# Mutating a minibinder against a bacterial alpha/beta hydrolase

The target is a bacterial protein of the alpha/beta hydrolase family, possibly a single domain of it.

Target sequence: MWLAGFSFGSYISIAHARQLDAAALISVAPPVGRWPFDALALPGCPWLVVQGENDEVVDPQAVFDFVERLESKPVLIRMPDTGHFFHRRLMDLRGAVRHAIRGWLPPPREVT

The binder is a 70-residue miniprotein.

Starting sequence: MTRAERHRRIVRLLYRRAREIAPELAPHLAAIVIDDDGRTYRASPPNDPEADAFQREVLGGEPVDPLPED

Computed backbone of the complex, before any changes:
Amino acid sequence: MWLAGFSFGSYISIAHARQLDAAALISVAPPVGRWPFDALALPGCPWLVVQGENDEVVDPQAVFDFVERLESKPVLIRMPDTGHFFHRRLMDLRGAVRHAIRGWLPPPREVT
Amino acid sequence: MTRAERHRRIVRLLYRRAREIAPELAPHLAAIVIDDDGRTYRASPPNDPEADAFQREVLGGEPVDPLPED
Repeated sequence: MWLAGFSFGSYISIAHARQLDAAALISVAPPVGRWPFDALALPGCPWLVVQGENDEVVDPQAVFDFVERLESKPVLIRMPDTGHFFHRRLMDLRGAVRHAIRGWLPPPREVT
Repeated sequence: MTRAERHRRIVRLLYRRAREIAPELAPHLAAIVIDDDGRTYRASPPNDPEADAFQREVLGGEPVDPLPED
């Protein structure tokens, strides 16, 4: 089971990933400056963070600094020329996520 | 309990927590569970454009079992 979240949804999914035993976590545009991300229990699984460098809602530097403080760091993708809602950048977002996770555990295969 | 039933319970939990933390944002919650066969379950009401875009474009699939309305 994987979890993914955008914006407020990323805060909620990060906050519950360990409790729910998530096998992978994807967080897009996490609002680090709005909720206490430093107080969250860290996920115990592979973790991707994607953040636009021109985000008008979430301070991108706050996200980058949060990731840098983590002892076990997620994969961080910084998207240039990209705002909070990824307008005109959704294909780029999709490509970056797919590329970053291709080496991770796939959904369990059925044994025949 | 079925896998689909378990995943629906998870998305209801996420939605309930979202309502507790920020009730004004919960209707727009864009959080999803992806099961072992690639089915997705989202913790937001249907027809939210930002959640639909996130679901479709980032994860490459359509929701199979959307979160029930409150």

The target's site includes a strand running from Trp2 to Phe6, a neighbouring helix bearing Phe8, Ile12, His16 and Leu20, and a patch around Phe85, Leu90 and Leu93. All structures and binding effects here come from computation, not experiment.

Each candidate is made from, and compared with, the working design, meaning the best so far. Residues belong to the binder unless marked as the target's.

## Ala18Lys + Ile32Glu

Q: True or false: with Ala18Lys + Ile32Glu, the binder is predicted to bind less well than the starting design.

A: True, it is predicted to bind less well. Ala18, in the first helix, rests against target Phe8 and Ile12, while Ile32, in the strand, lies on target Ala4 and shares a backbone hydrogen bond with it. The candidate cannot be placed reliably on the target. Charges probably suit these nonpolar spots poorly, though either mutation could be responsible.

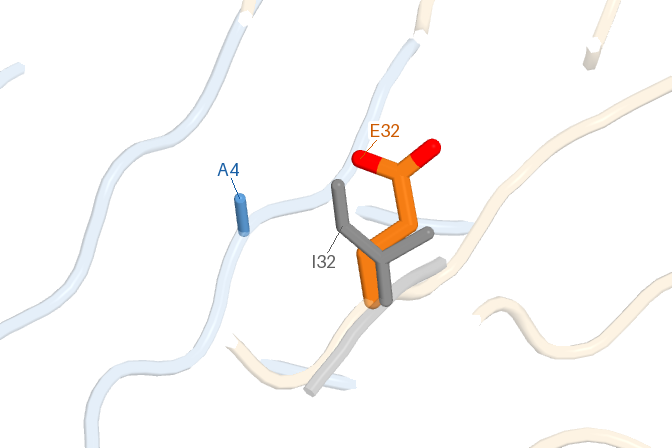
Ile32Glu beside target Ala4, with the old side chain gray, the new one orange and the target's residues blue. The close-ups each come from a single predicted structure, whose polar contacts are dashed; the text follows the consensus of the predictions, so the two can differ.

## Val33Asp

Q: Is the Val33Asp candidate predicted to be a poorer binder than the working design?

A: Yes, a poorer one in the model. Val33 sits in the strand against target Met1 and Leu3. With aspartate, the binder's position becomes uncertain, plausibly because a carboxylate is costly to bury among greasy side chains.

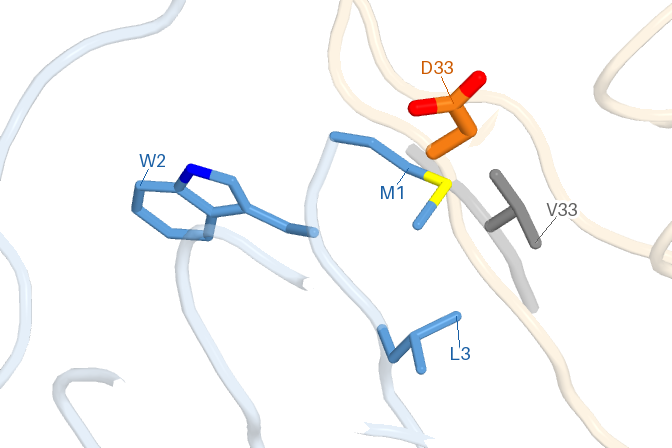
Val33Asp, overlaid on the earlier design's pose, with target Met1, Trp2 and Leu3.

## Ala31Gly

Q: Is Ala31Gly likely to gain or lose affinity?

A: Likely neither; predicted affinity holds, and the working design keeps alanine. The strand's Ala31 meets target Gly9, whereas glycine only grazes target Ala4, Gly5 and Gly9. Ile32 loses its packing on target Ala4, but Leu59 reaches that residue and Leu29 reaches target Gly9, perhaps compensating.

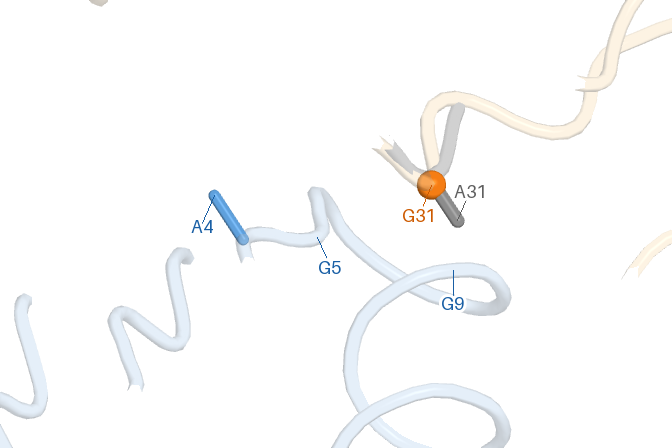
Ala31Gly near target Ala4, Gly5 and Gly9.

## Phe54Gln

Q: Does Phe54Gln strengthen the binder's predicted hold on the target?

A: No, modelled binding gets weaker. From the second helix, Phe54 covers target Ala4, Gly5, Phe6 and Val28. The glutamine candidate has no dependable modelled arrangement, which suggests that a flexible polar side chain cannot replace a broad ring on this hydrophobic surface.

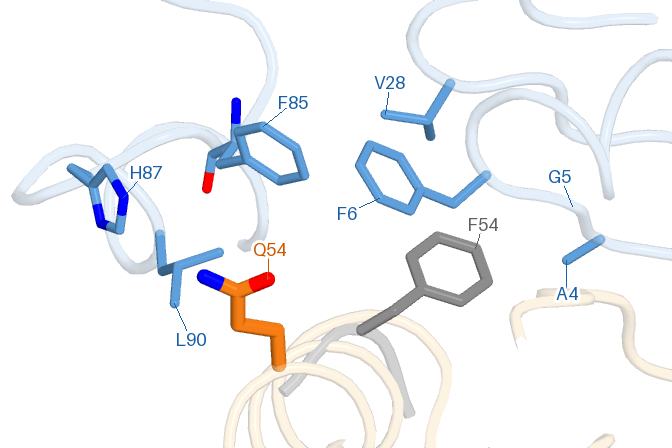
Phe54Gln, overlaid on the earlier design's pose, with target residues including Ala4, Gly5, Phe6 and Val28.

## Asp48Asn

Q: True or false: with Asp48Asn, predicted binding falls below that of the working design.

A: False; predicted binding is far better, and this becomes the working design. Neither residue at this loop position makes lasting contact with the target. Elsewhere, Leu59 gains target Ala4, while Ala31 and Ile32 ease off target Gly9 and Ala4. These shifts do not explain the gain; removing the charge may help the loop settle.

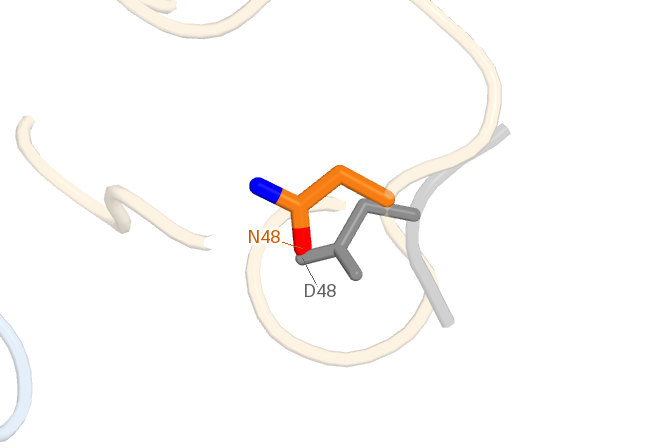
Asp48Asn, with no target residue near enough to be drawn.

## Ile10Gly

Q: Is the Ile10Gly candidate expected to be a poorer binder?

A: Yes, it is computed to be poorer. Ile10, in the first helix, nestles against target Met1 and Leu20; glycine merely brushes the latter. Arg6 picks up target Met1 and Leu13 picks up target Gln19 and Leu20, but Ile21 leaves target Phe8. Glycine probably costs both hydrophobic packing and helix stability.

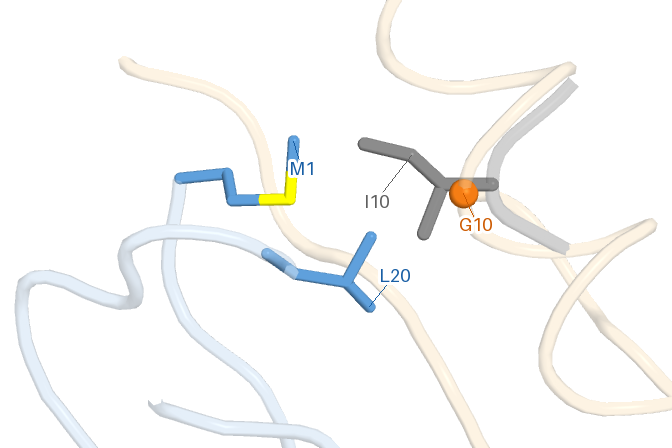
Ile10Gly with target Met1 and Leu20.

## Ala31Glu + Glu50Asp + Phe54Met

Q: Is Ala31Glu + Glu50Asp + Phe54Met likely to gain or lose affinity?

A: It is predicted to lose a great deal. Glu31 reaches target Gly9 and hydrogen-bonds to target Ser13, where alanine makes only glancing contact. In the second helix, Asp50 keeps target Phe85 but loses target Phe6. Met54 meets target Phe6 and Leu93, giving up target Ala4, Gly5 and Val28. Losing the ring is a plausible cause, given Phe54Gln, but the effects cannot be separated.

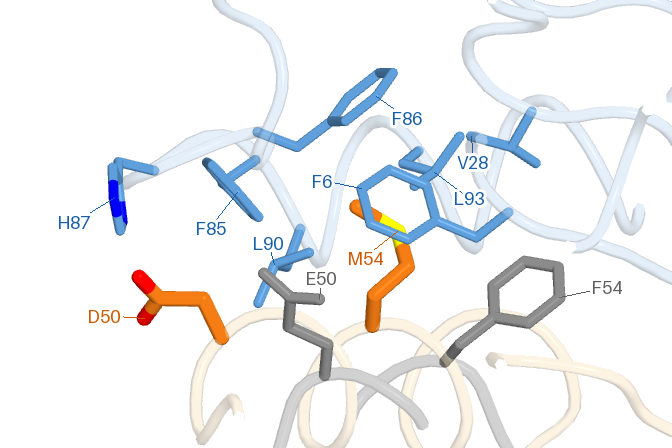
Phe54Met and Glu50Asp with target residues including Phe6, Val28, Phe85 and Leu93.

## Ala30Leu

Q: Does Ala30Leu tighten the modelled grip on the target?

A: No, predicted binding gets much weaker. Just before the strand, leucine keeps alanine's packing and backbone hydrogen bond with target Phe6. However, Phe54 slips off target Ala4 and Gly5, so the added bulk may disturb how the second helix sits.

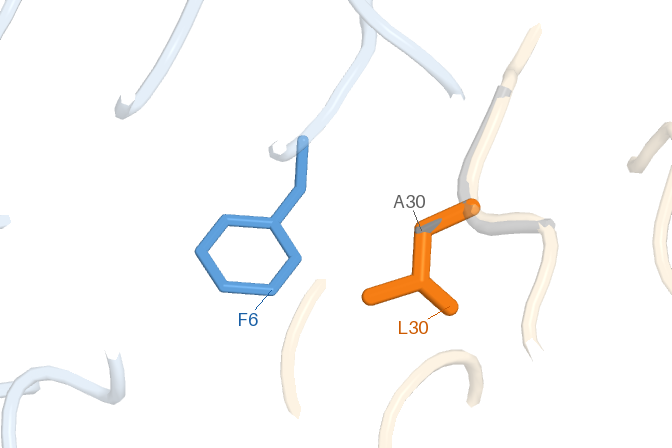
Ala30Leu beside target Phe6.

## Val58Leu

Q: True or false: with Val58Leu, the binder is expected to bind less well than the working design.

A: True, and the predicted loss is large. Val58, in the second helix, touches target Leu93; leucine meets target Val97 instead. Glu57 gains target Leu90 and Ile32 regains its packing on target Ala4, but Glu50 leaves target Phe85 and Leu59 leaves target Ala4. The larger side chain seems to reseat the helix unfavourably.

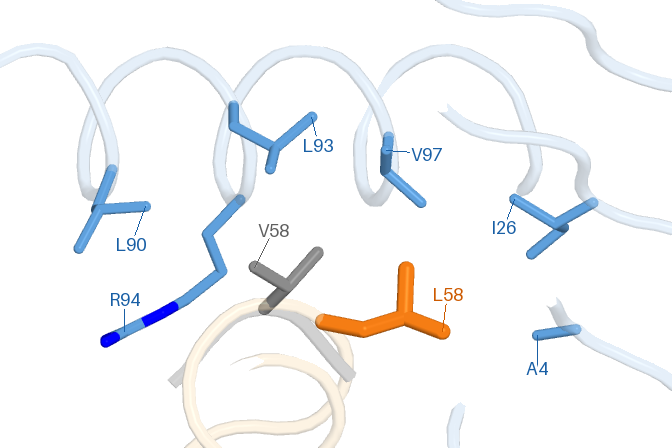
Val58Leu with target residues including Leu90, Leu93 and Val97.

## Ile34Thr

Q: Is the Ile34Thr candidate a poorer binder in the model?

A: Yes, it is predicted to be poorer. Like isoleucine, threonine at this strand position lies against target Trp2 and keeps the backbone hydrogen bond to it. Asp37 even adds a backbone hydrogen bond with target Arg109, and Leu59 reaches target Trp2. The contacts do not account for the loss, though a smaller, more polar residue may suit the tryptophan less well.

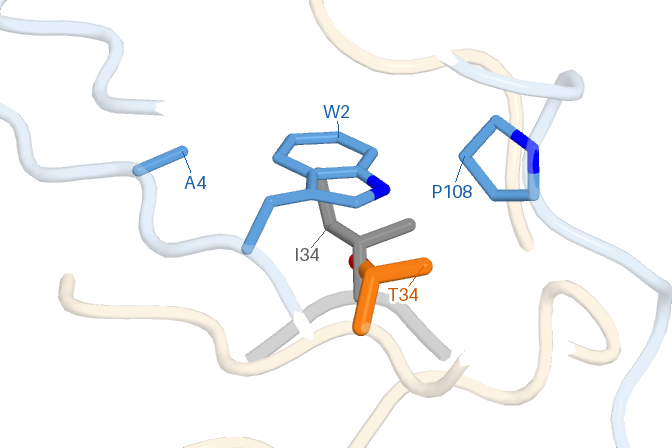
Ile34Thr with target Trp2, Ala4 and Pro108.

## Ile10Tyr + Glu50Asp

Q: Should Ile10Tyr + Glu50Asp gain or lose affinity?

A: It is expected to lose affinity. Tyr10 keeps isoleucine's partners, target Met1 and Leu20, while Asp50 no longer holds target Phe6 or Phe85. The shorter acid may lack reach, or the tyrosine may fit less snugly; neither is tested alone.

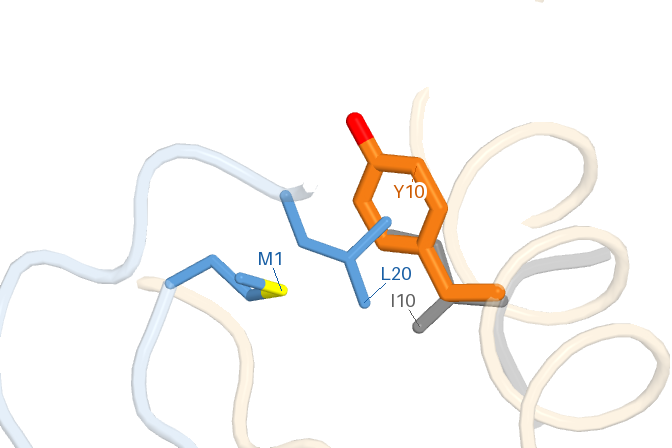
Ile10Tyr against target Met1 and Leu20.

## Glu50Gln + Phe54Asp

Q: Does Glu50Gln + Phe54Asp strengthen predicted binding?

A: No, computed binding is far weaker. Glu50 lies on target Phe6 and Phe85, and Phe54 spans the target's strand and Val28, but the candidate yields no trustworthy placement. A charge on that hydrophobic surface is the likelier problem, although Gln50 may contribute.

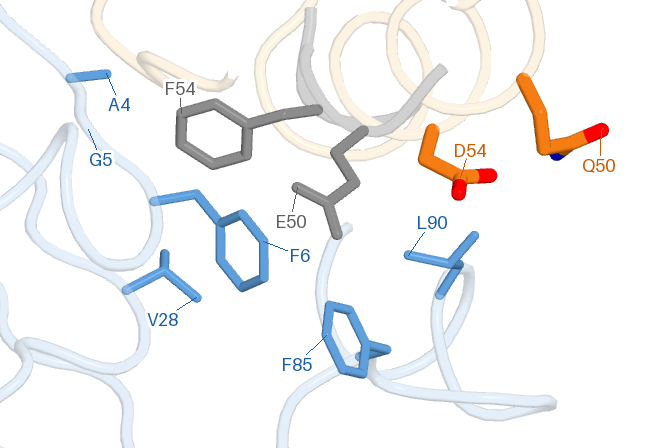
Phe54Asp and Glu50Gln, overlaid on the earlier design's pose, with target residues including Phe6, Val28 and Phe85.

## Leu25Gln + Asn47Asp

Q: True or false: with Leu25Gln + Asn47Asp, the binder is no longer predicted to match the working design.

A: False; it is predicted to bind better, and both mutations enter the working design. In the loop after the first helix, Gln25 lies against target Phe8 and Trp35 just as leucine does. Loop position 47 has no persistent target contact either way. Glutamine can lay its methylenes on rings while exposing its amide to water, but the unchanged contacts leave the gain unexplained.

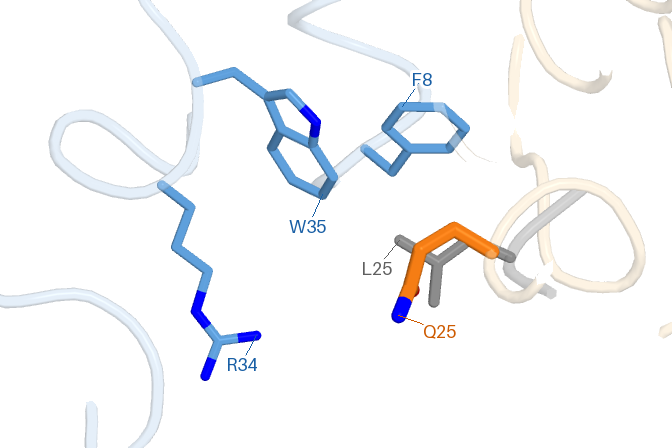
Leu25Gln with target Phe8, Arg34 and Trp35.

## Ala18Ile + Glu50Lys

Q: Is the Ala18Ile + Glu50Lys candidate computed to be a poorer binder?

A: Yes, a much poorer one by prediction. Ile18 still meets target Phe8 and Ile12, and Lys50 still meets target Phe85. Yet Ile21 loses target Tyr11, Leu29 loses target Ile12, and Ala30 stops packing against target Phe6. Isoleucine may wedge its neighbours away, though the charge reversal could also matter.

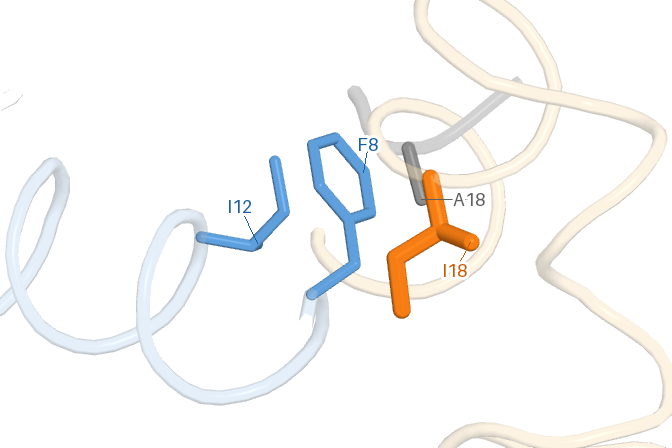
Ala18Ile against target Phe8 and Ile12.

## Val11Ala + Ile32Tyr + Asp52Arg

Q: Is Val11Ala + Ile32Tyr + Asp52Arg likely to gain or lose affinity?

A: It is predicted to gain affinity and becomes the working design. Tyr32 keeps the backbone hydrogen bond to target Ala4 and restores packing there. Helix positions 11 and 52 make no sustained target contact before or after. Ala31 regains target Gly9, while Ile21 leaves target Phe8 and Tyr11, and Phe54 leaves target Ala4. The ring may cover the strand better, or alanine and arginine may steady their helices; the credit cannot be divided.

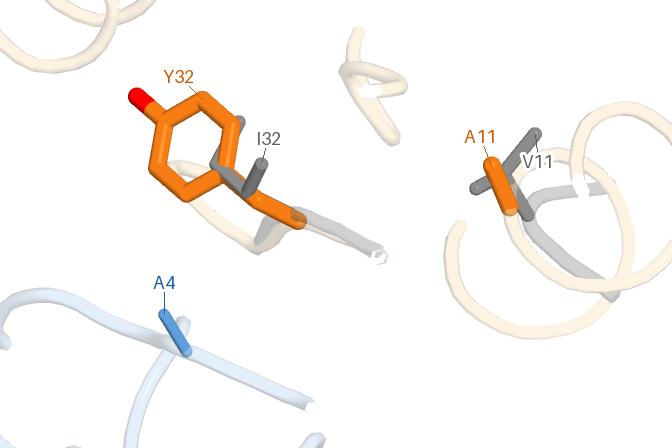
Ile32Tyr and Val11Ala, shown with target Ala4.

## Tyr15His + Tyr32Phe + Val58Ile

Q: Does Tyr15His + Tyr32Phe + Val58Ile improve the predicted hold on the target?

A: No, modelled binding weakens. Position 15, in the first helix, stays out of regular contact, and Phe32 preserves tyrosine's interactions with target Ala4. Ile58 extends beyond target Leu93 to target Leu90 and Arg94. As with Val58Leu, extra bulk may fit badly, although the other mutations could be responsible.

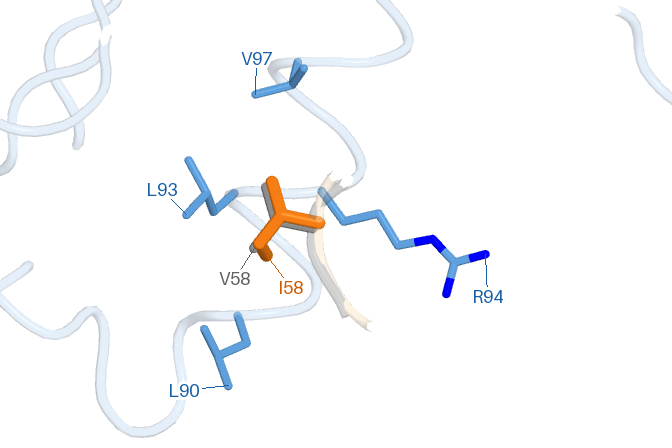
Val58Ile with target Leu90, Leu93, Arg94 and Val97.

## Leu14Phe + Ala31Ile

Q: True or false: with Leu14Phe + Ala31Ile, predicted binding drops below that of the working design.

A: True, the predicted drop is steep. In the first helix, Phe14 adds target Leu3 and Leu20 to leucine's partners, target Ile12 and His16. Ile31 reaches past target Gly9 to target Ile12. Ile21 regains target Phe8 and Tyr11, but His7 loses target Met1 and Ala18 loses target Ile12. One or both larger residues may crowd the target's helix.

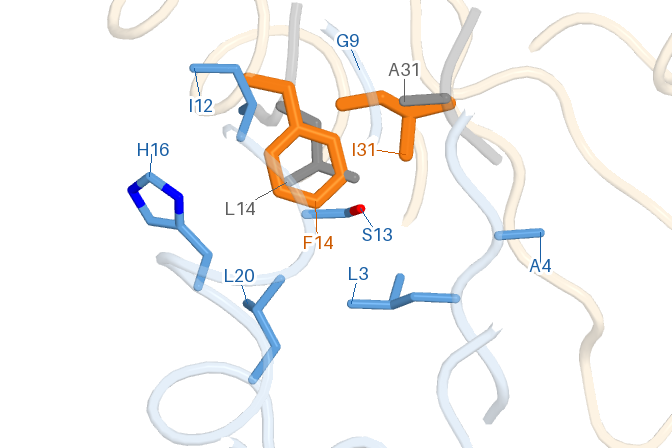
Leu14Phe and Ala31Ile with target residues including Leu3, Gly9, Ile12, His16 and Leu20.

## The resulting design

The best design carries Val11Ala + Leu25Gln + Ile32Tyr + Asn47Asp + Asp48Asn + Asp52Arg. It is predicted to bind far better than the start, and its interface is modelled with confidence.

Final sequence: MTRAERHRRIARLLYRRAREIAPEQAPHLAAYVIDDDGRTYRASPPDNPEARAFQREVLGGEPVDPLPED

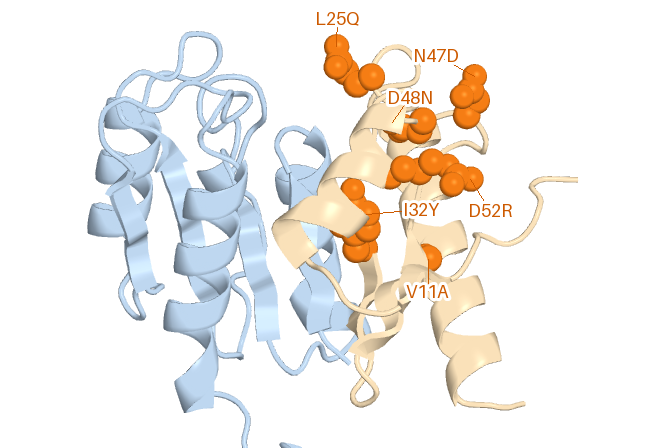
The whole final complex, with the target pale blue, the binder pale orange and the side chains that differ from the start as orange spheres.

## What this target wants from a binder

The predictions favor a binder that pairs with the target's strand, through backbone hydrogen bonds from Ala30, Tyr32 and Ile34 to target Phe6, Ala4 and Trp2. They favor small residues at positions 30 and 31, and nonpolar ones at 33 and 34. Tyrosine at 32 is supported only in combination.

In the first helix, the favored residues are Ile10 against target Met1 and Leu20, Leu14 against target Ile12 and His16, and compact Ala18 against target Phe8 and Ile12. The following loop tolerates glutamine at 25. In the second helix, the predictions favor Phe54 over target Phe6 and Val28, and Val58 against target Leu93. Every candidate replacing Glu50 fares worse, but always with other mutations present. Positions outside the interface matter too, as Asp48Asn shows.

The predictions disfavor charged or polar residues at 33, 34 and 54, glycine at 10, and leucine at 30 or 58. Bulk at 14, 18 and 31 is suspect, though never tested alone: touching more of this target does not by itself improve predicted binding.